A single glutamate on the target's helical surface, beside a patch of leucine and methionine, meets both an arginine and a tyrosine of the starting nanobody. The target is an RNA polymerase sigma-70 region 4 domain-containing protein from unclassified Caudoviricetes.

Target sequence: MTSQEKKQYLSQYLYICDEIEDLLHDLEEWYTIAGKVTASYSGTPGGGSSDKLNSVVAKILEIKDSCAERLERMEGLKHSIEQAVASVDEIELKRILRRRYIRGWNFQQIADSLNYSYRQVTRLHGIALRKVDENLLI

Starting nanobody: EVQLVESGGGLVQAGGSLGLSCSASGLISRILGMGWYRQAPGKQREFVARIYVIGVTSYADTVKGRFTISRDNAKNTVYLQMNSLKPEDTAVYYCSSVDFSNREYWGQGTLVTVSS

Backbone model:
Amino acid sequence: MTSQEKKQYLSQYLYICDEIEDLLHDLEEWYTIAGKVTASYSGTPGGGSSDKLNSVVAKILEIKDSCAERLERMEGLKHSIEQAVASVDEIELKRILRRRYIRGWNFQQIADSLNYSYRQVTRLHGIALRKVDENLLI
Amino acid sequence: EVQLVESGGGLVQAGGSLGLSCSASGLISRILGMGWYRQAPGKQREFVARIYVIGVTSYADTVKGRFTISRDNAKNTVYLQMNSLKPEDTAVYYCSSVDFSNREYWGQGTLVTVSS
């Protein structure tokens, strides 16, 4: 694999974390809608509440299923990436990879945290990518 | 920003049962999941169980079928029910949480001792 291909693979964990956050925000909104539907019709005319509630429940279940699928993939990706990081012997390179691809820090944040220059972090990051065992990135 | 407090540890005979609890406080609105890790003397900390805010659970193979994780959303509390305990389950059990920013928070730990 090229360094760019390794970078693409290692970035998948952060992407899926963002998707999960978006789905949980959507789910929270739909729970609010469900609460309003349940509460508002104790005193109003409306046989239509049953169809509306069924539709809201169906949407909630759809979002939960999507979220559950992504959580399973997230755990697998995190495990795979942690093994790939562990394959790199040099502790400073491991720190850069973990902060970049698990914690989601940008290079300036990593530089500040390690008391390195930005350029030193980008250089060490390039070295770290070359040392990642691509056989652990399946 | 998140504080985790474990309770329920103690001494139990092999084959017995024990329940642990972990209460979260502080900035809890961003918690994605909570769970348990354990560390036996001289060994690396290992994953035990996790529950996510939507109720999805995950277990280590060594505890599947014996341990059950559950959550009380109203109390922001996670429970670990441990059944059919073995001496190898003896460890300090740590509550953990992870938030949307992938920060991990840890409790102080509670000791579980399983005597043969």

All structures and outcomes here come from a prediction model, and real binding may differ. Residues are numbered sequentially along each chain, without an antibody numbering scheme.

That glutamate is Glu75, and its partners are Arg50 and Tyr52 in the binder's CDR2 loop. Each mutant is compared with the parent, the best design so far.

## Mutant 1

S58T/N102F changes binder Ser58, which grazes target Glu75, and CDR3's Asn102, which hydrogen-bonds to target Tyr13. Predicted affinity is lower. Thr58 still only grazes, while Phe102 settles against target Cys17, Ile20 and Met74. That packing may not repay the lost hydrogen bond and other losses, including binder Arg30's salt bridge to Glu21.

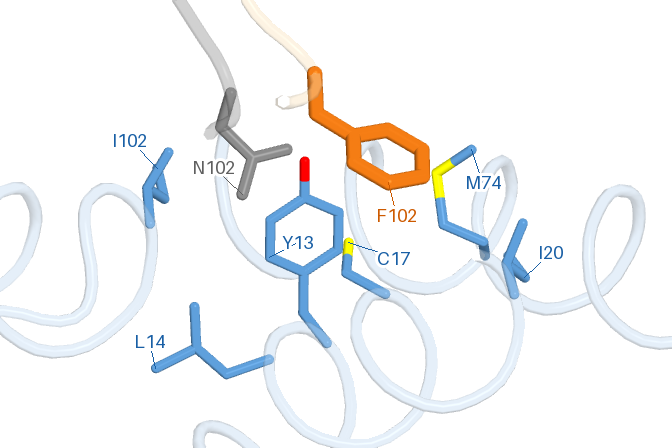
N102F near target Tyr13, Cys17, Ile20 and Met74, with the old side chain gray, the new one orange and target residues blue. Only one of the repeated predictions is pictured each time, with dashes for its possible hydrogen bonds; some don't hold up in repeat predictions, and the text doesn't count them.

## Mutant 2

R103E reverses a CDR3 charge that has no steady partner. Predicted affinity is about the same. Glu103 pairs with the target's own Arg103, but exposed salt bridges often gain little over contact with water.

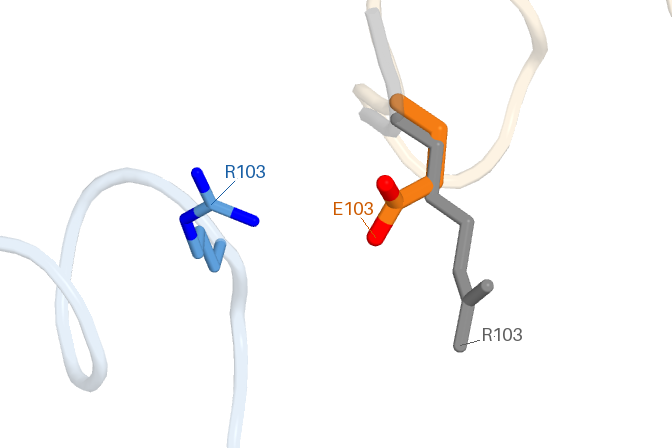
Binder swap R103E beside target Arg103.

## Mutant 3

I54L/S58F replaces CDR2's Ile54, which lies on target Cys67, Ala68 and Leu71, and the lightly touching Ser58. Predicted affinity is higher, and this becomes the parent. Leu54 reaches target Leu24, Leu27 and Cys67, while Phe58 covers Leu71, Glu72 and Glu75. Either swap could help by burying more nonpolar surface.

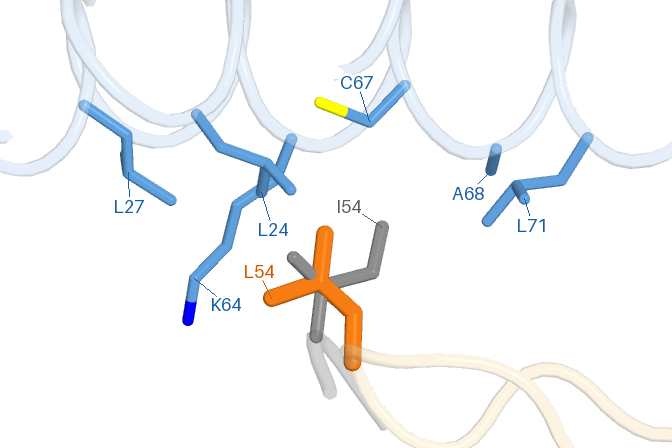
I54L among target Leu24, Leu27, Cys67, Ala68 and Leu71.

## Mutant 4

F58L removes the binder ring lying across target Leu71, Glu72 and Glu75. Predicted affinity is far lower, and the binder has no reliable placement. A flat ring probably covers this surface better than branched leucine, though that hardly explains so large a drop when serine was tolerated earlier.

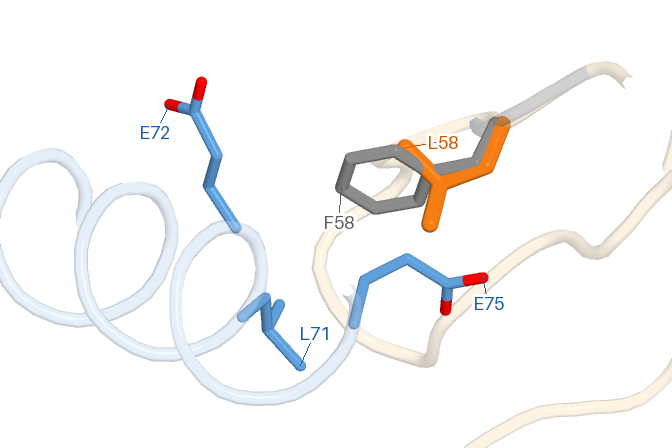
F58L laid onto the parent's pose, by target Leu71, Glu72 and Glu75.

## Mutant 5

R50Y/Y52N alters both of the binder's polar links to target Glu75. Arg50 also leans on target Lys78, and Tyr52 on Leu71 and Met74. The result is much lower predicted affinity, with no dependable pose. Losing the charge, the ring or both could be responsible.

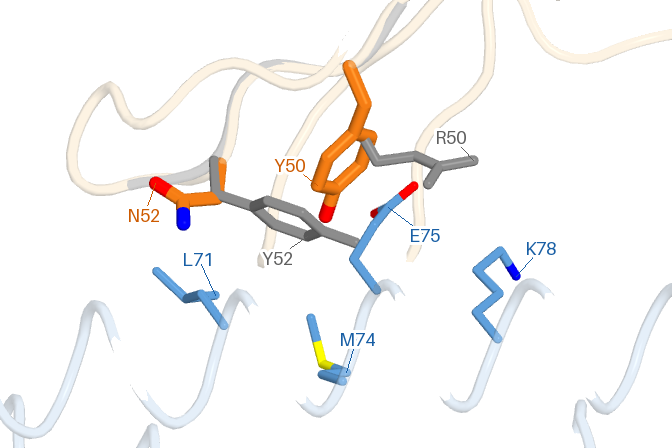
R50Y/Y52N laid onto the parent's pose, near target Leu71, Met74, Glu75 and Lys78.

## Mutant 6

Y52Q/F58V exchanges the two CDR2 rings that share target Leu71 and Glu75. Predicted affinity is far lower, and the docking is uncertain. Glutamine can still hydrogen-bond, but neither replacement offers a broad face for packing.

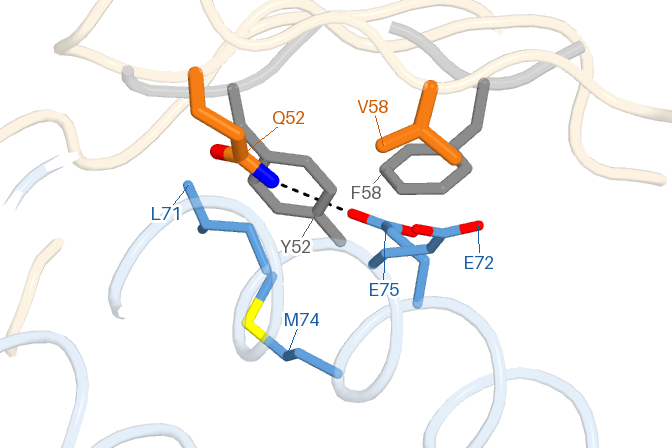
Y52Q/F58V with target Leu71, Glu72, Met74 and Glu75.

## Mutant 7

Y52H/E104R puts a smaller ring on target Leu71 and Met74 and reverses binder Glu104, which pairs with target Lys78 but sits near Glu82. Much lower affinity is predicted, without a settled arrangement. Histidine may cover too little, or arginine may repel Lys78.

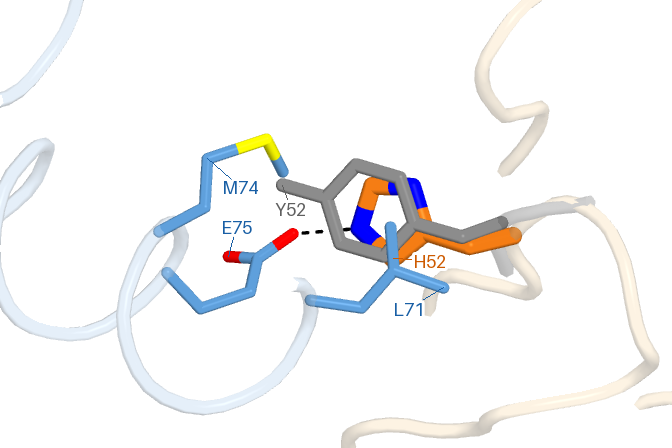
Y52H with target Leu71, Met74 and Glu75.

## Mutant 8

F58R/S101W changes the binder ring beside target Glu72 and Glu75, and a CDR3 serine that brushes target Arg103. Predicted affinity is far lower, and no trustworthy pose emerges. Arginine might seem to suit those glutamates, but it gives up aromatic packing on Leu71; the bulky tryptophan could also interfere.

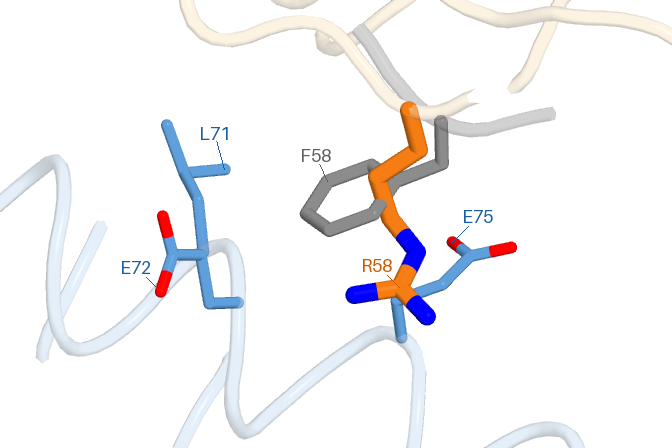
F58R with target Leu71, Glu72 and Glu75.

## Mutant 9

Y52W enlarges the binder ring that rests on target Leu71 and Met74 and hydrogen-bonds to Glu75. Predicted affinity is higher, making this the parent. Trp52 keeps those interactions, although binder Asn102 leaves Tyr13. The indole likely offers more nonpolar surface while its NH takes over from the tyrosine hydroxyl.

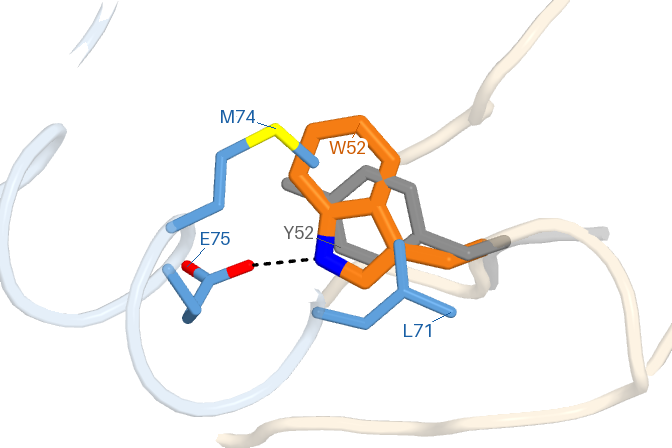
Y52W against target Leu71, Met74 and Glu75.

## Mutant 10

V98E adds a charge in CDR3, where valine only skims target Tyr13 and Lys78. Predicted affinity hardly moves. The binder docks differently, with Glu98 hydrogen-bonding to target Tyr31 and pairing with Lys64. A tyrosine and a lysine suit a carboxylate, but this arrangement brings no evident advantage.

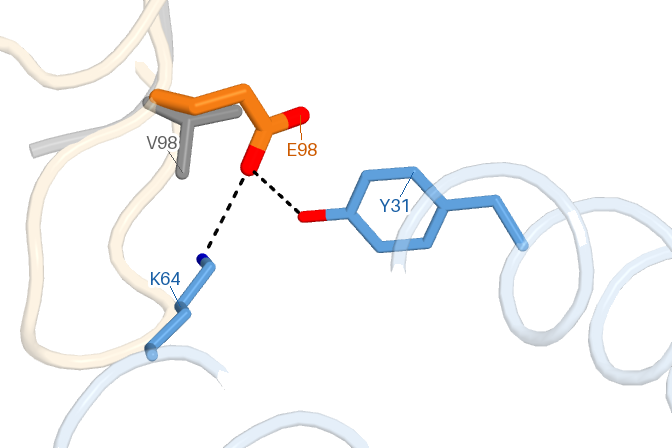
V98E near target Tyr31 and Lys64, with the old binder laid onto the new pose.

## Mutant 11

R30Q/L32Y changes CDR1, where Arg30 pairs with target Glu21 and Leu32 touches Met74. This mutant's predicted affinity is far lower. Gln30 finds no steady partner, Tyr32 stays on Met74, and binder Asn102 slips off Cys17. The missing salt bridge is a plausible cause, as is crowding by tyrosine.

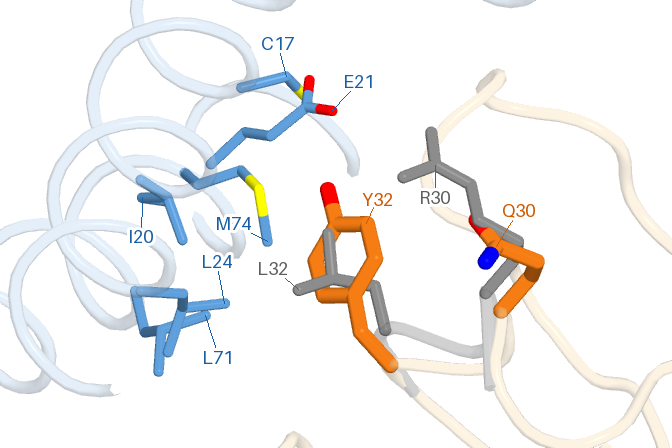
R30Q/L32Y with target Cys17, Ile20, Glu21, Leu24, Leu71 and Met74.

## Mutant 12

V98E/D99T again replaces the binder valine near target Tyr13 and Lys78, along with an aspartate that has no lasting contact. Predicted affinity is essentially unchanged. Glu98 once more finds target Tyr31 and Lys64, and Thr99 adds a backbone hydrogen bond to Lys64, apparently worth little.

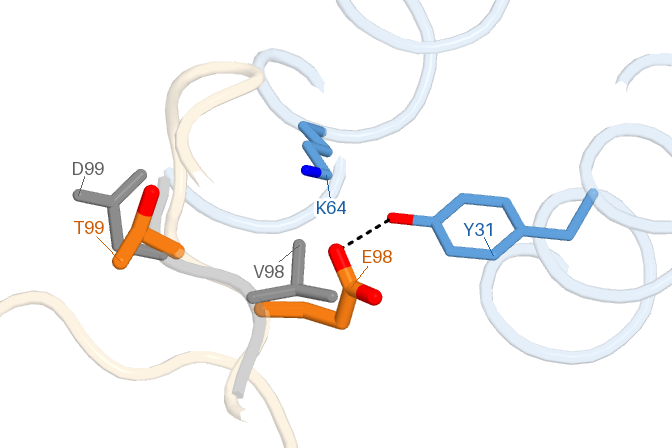
V98E/D99T near target Tyr31 and Lys64, with the old binder laid onto the new pose.

## Mutant 13

W52F/V56A shrinks two binder residues on target Leu71, of which Trp52 also touches Met74 and bonds to Glu75. Predicted affinity is much lower, and the placement is unreliable. Phenylalanine cannot donate that hydrogen bond and alanine covers less surface; either loss may matter.

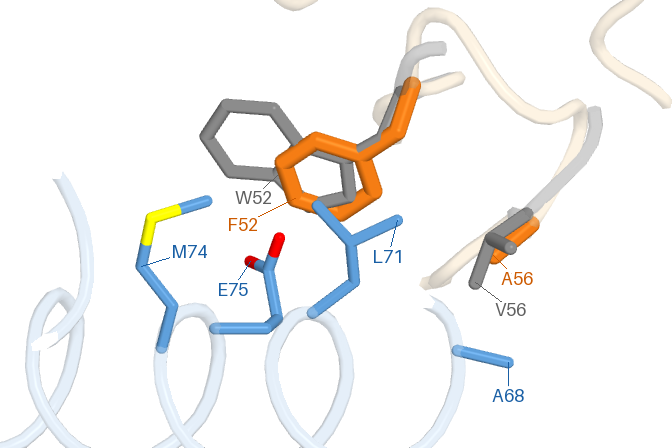
W52F/V56A laid onto the parent's pose, near target Ala68, Leu71, Met74 and Glu75.

## Mutant 14

I28T/V98E changes a CDR1 isoleucine with no steady target contact, plus the valine skimming target Tyr13 and Lys78. Higher affinity is predicted, and both swaps enter the parent. Glu98 now hydrogen-bonds to Tyr13 and pairs with Lys78. Elsewhere, binder Arg30 reaches Glu28, Trp52 touches Lys78 and Phe100 meets Ile20.

Since V98E alone changed little, I28T seems to matter in this pairing. Thr28 makes no steady contact either, so the contacts do not show how.

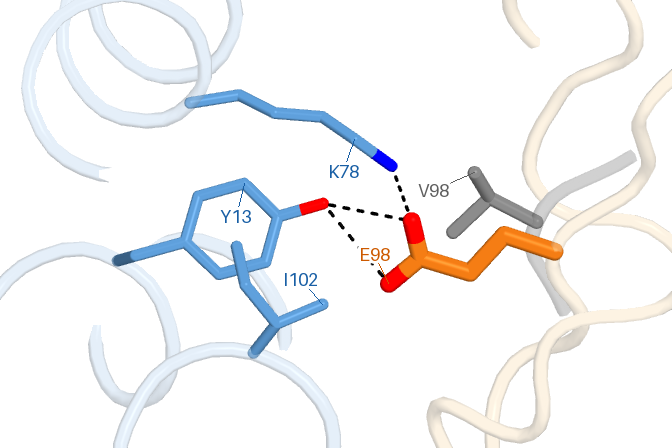
V98E with target Tyr13, Lys78 and Ile102.

## Mutant 15

R103E returns on the new parent, whose Arg103 still has no steady partner. Predicted affinity is lower. The pose changes and Glu103 engages nothing consistently. Contacts do not explain the decline, but a swap's effect evidently can depend on its background.

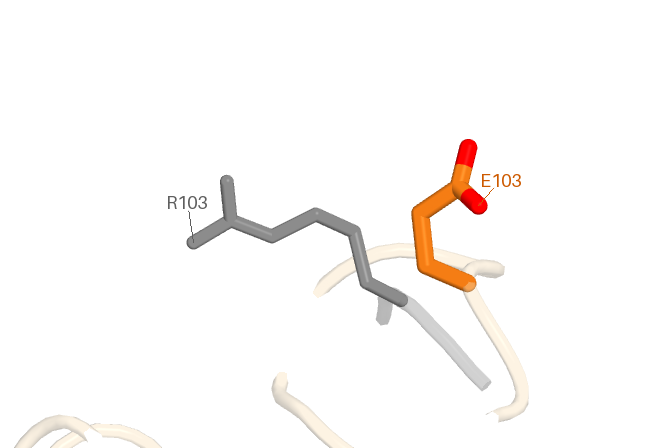
R103E with the old binder laid onto the new pose and no target residue close enough to draw.

## Mutant 16

V56L lengthens a CDR2 side chain resting on target Leu71. The prediction is for lower affinity. The binder shifts, placing Leu56 on target Leu24 and His25, which suggests that leucine fits poorly in valine's space.

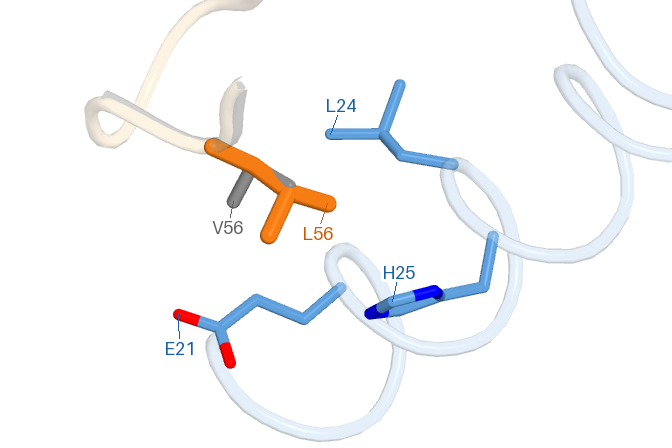
V56L near target Glu21, Leu24 and His25, with the old binder laid onto the new pose.

## What the target wants

The best design is mutant 14, carrying I28T/Y52W/I54L/S58F/V98E. Its modelled interface is confident, and its predicted affinity is far higher than the start's.

Final nanobody: EVQLVESGGGLVQAGGSLGLSCSASGLTSRILGMGWYRQAPGKQREFVARIWVLGVTFYADTVKGRFTISRDNAKNTVYLQMNSLKPEDTAVYYCSSEDFSNREYWGQGTLVTVSS

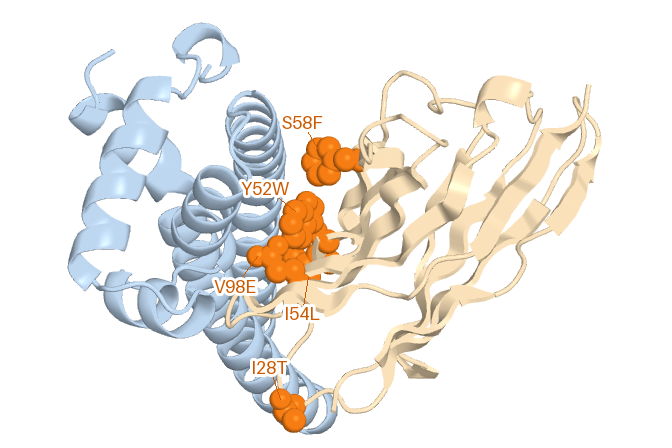
The final complex, with the target pale blue, the binder pale orange and side chains that differ from the start as orange spheres.

The predictions favor nonpolar CDR2 cover over target Leu24, Cys67, Leu71 and Met74. Binder position 52 does best with a large ring that can donate a hydrogen bond to Glu75, tryptophan ahead of tyrosine. Phenylalanine suits 58, alongside leucine at 54 and compact valine at 56, while CDR3's Phe100 covers target Ile20 and Leu24.

Around that core, the favored design matches charges: binder Arg50 with target Glu75, Arg30 with Glu28, and Glu98 and Glu104 with Lys78, with Glu98 helping only in the company of Thr28.

The predictions argue against giving up the ring at binder position 58, lengthening 56 or making 103 acidic. Smaller residues at 52, loss of the charges at 30, 50 or 104, and bulky rings at 32, 101 or 102 also call for caution, though each was tried only alongside another swap.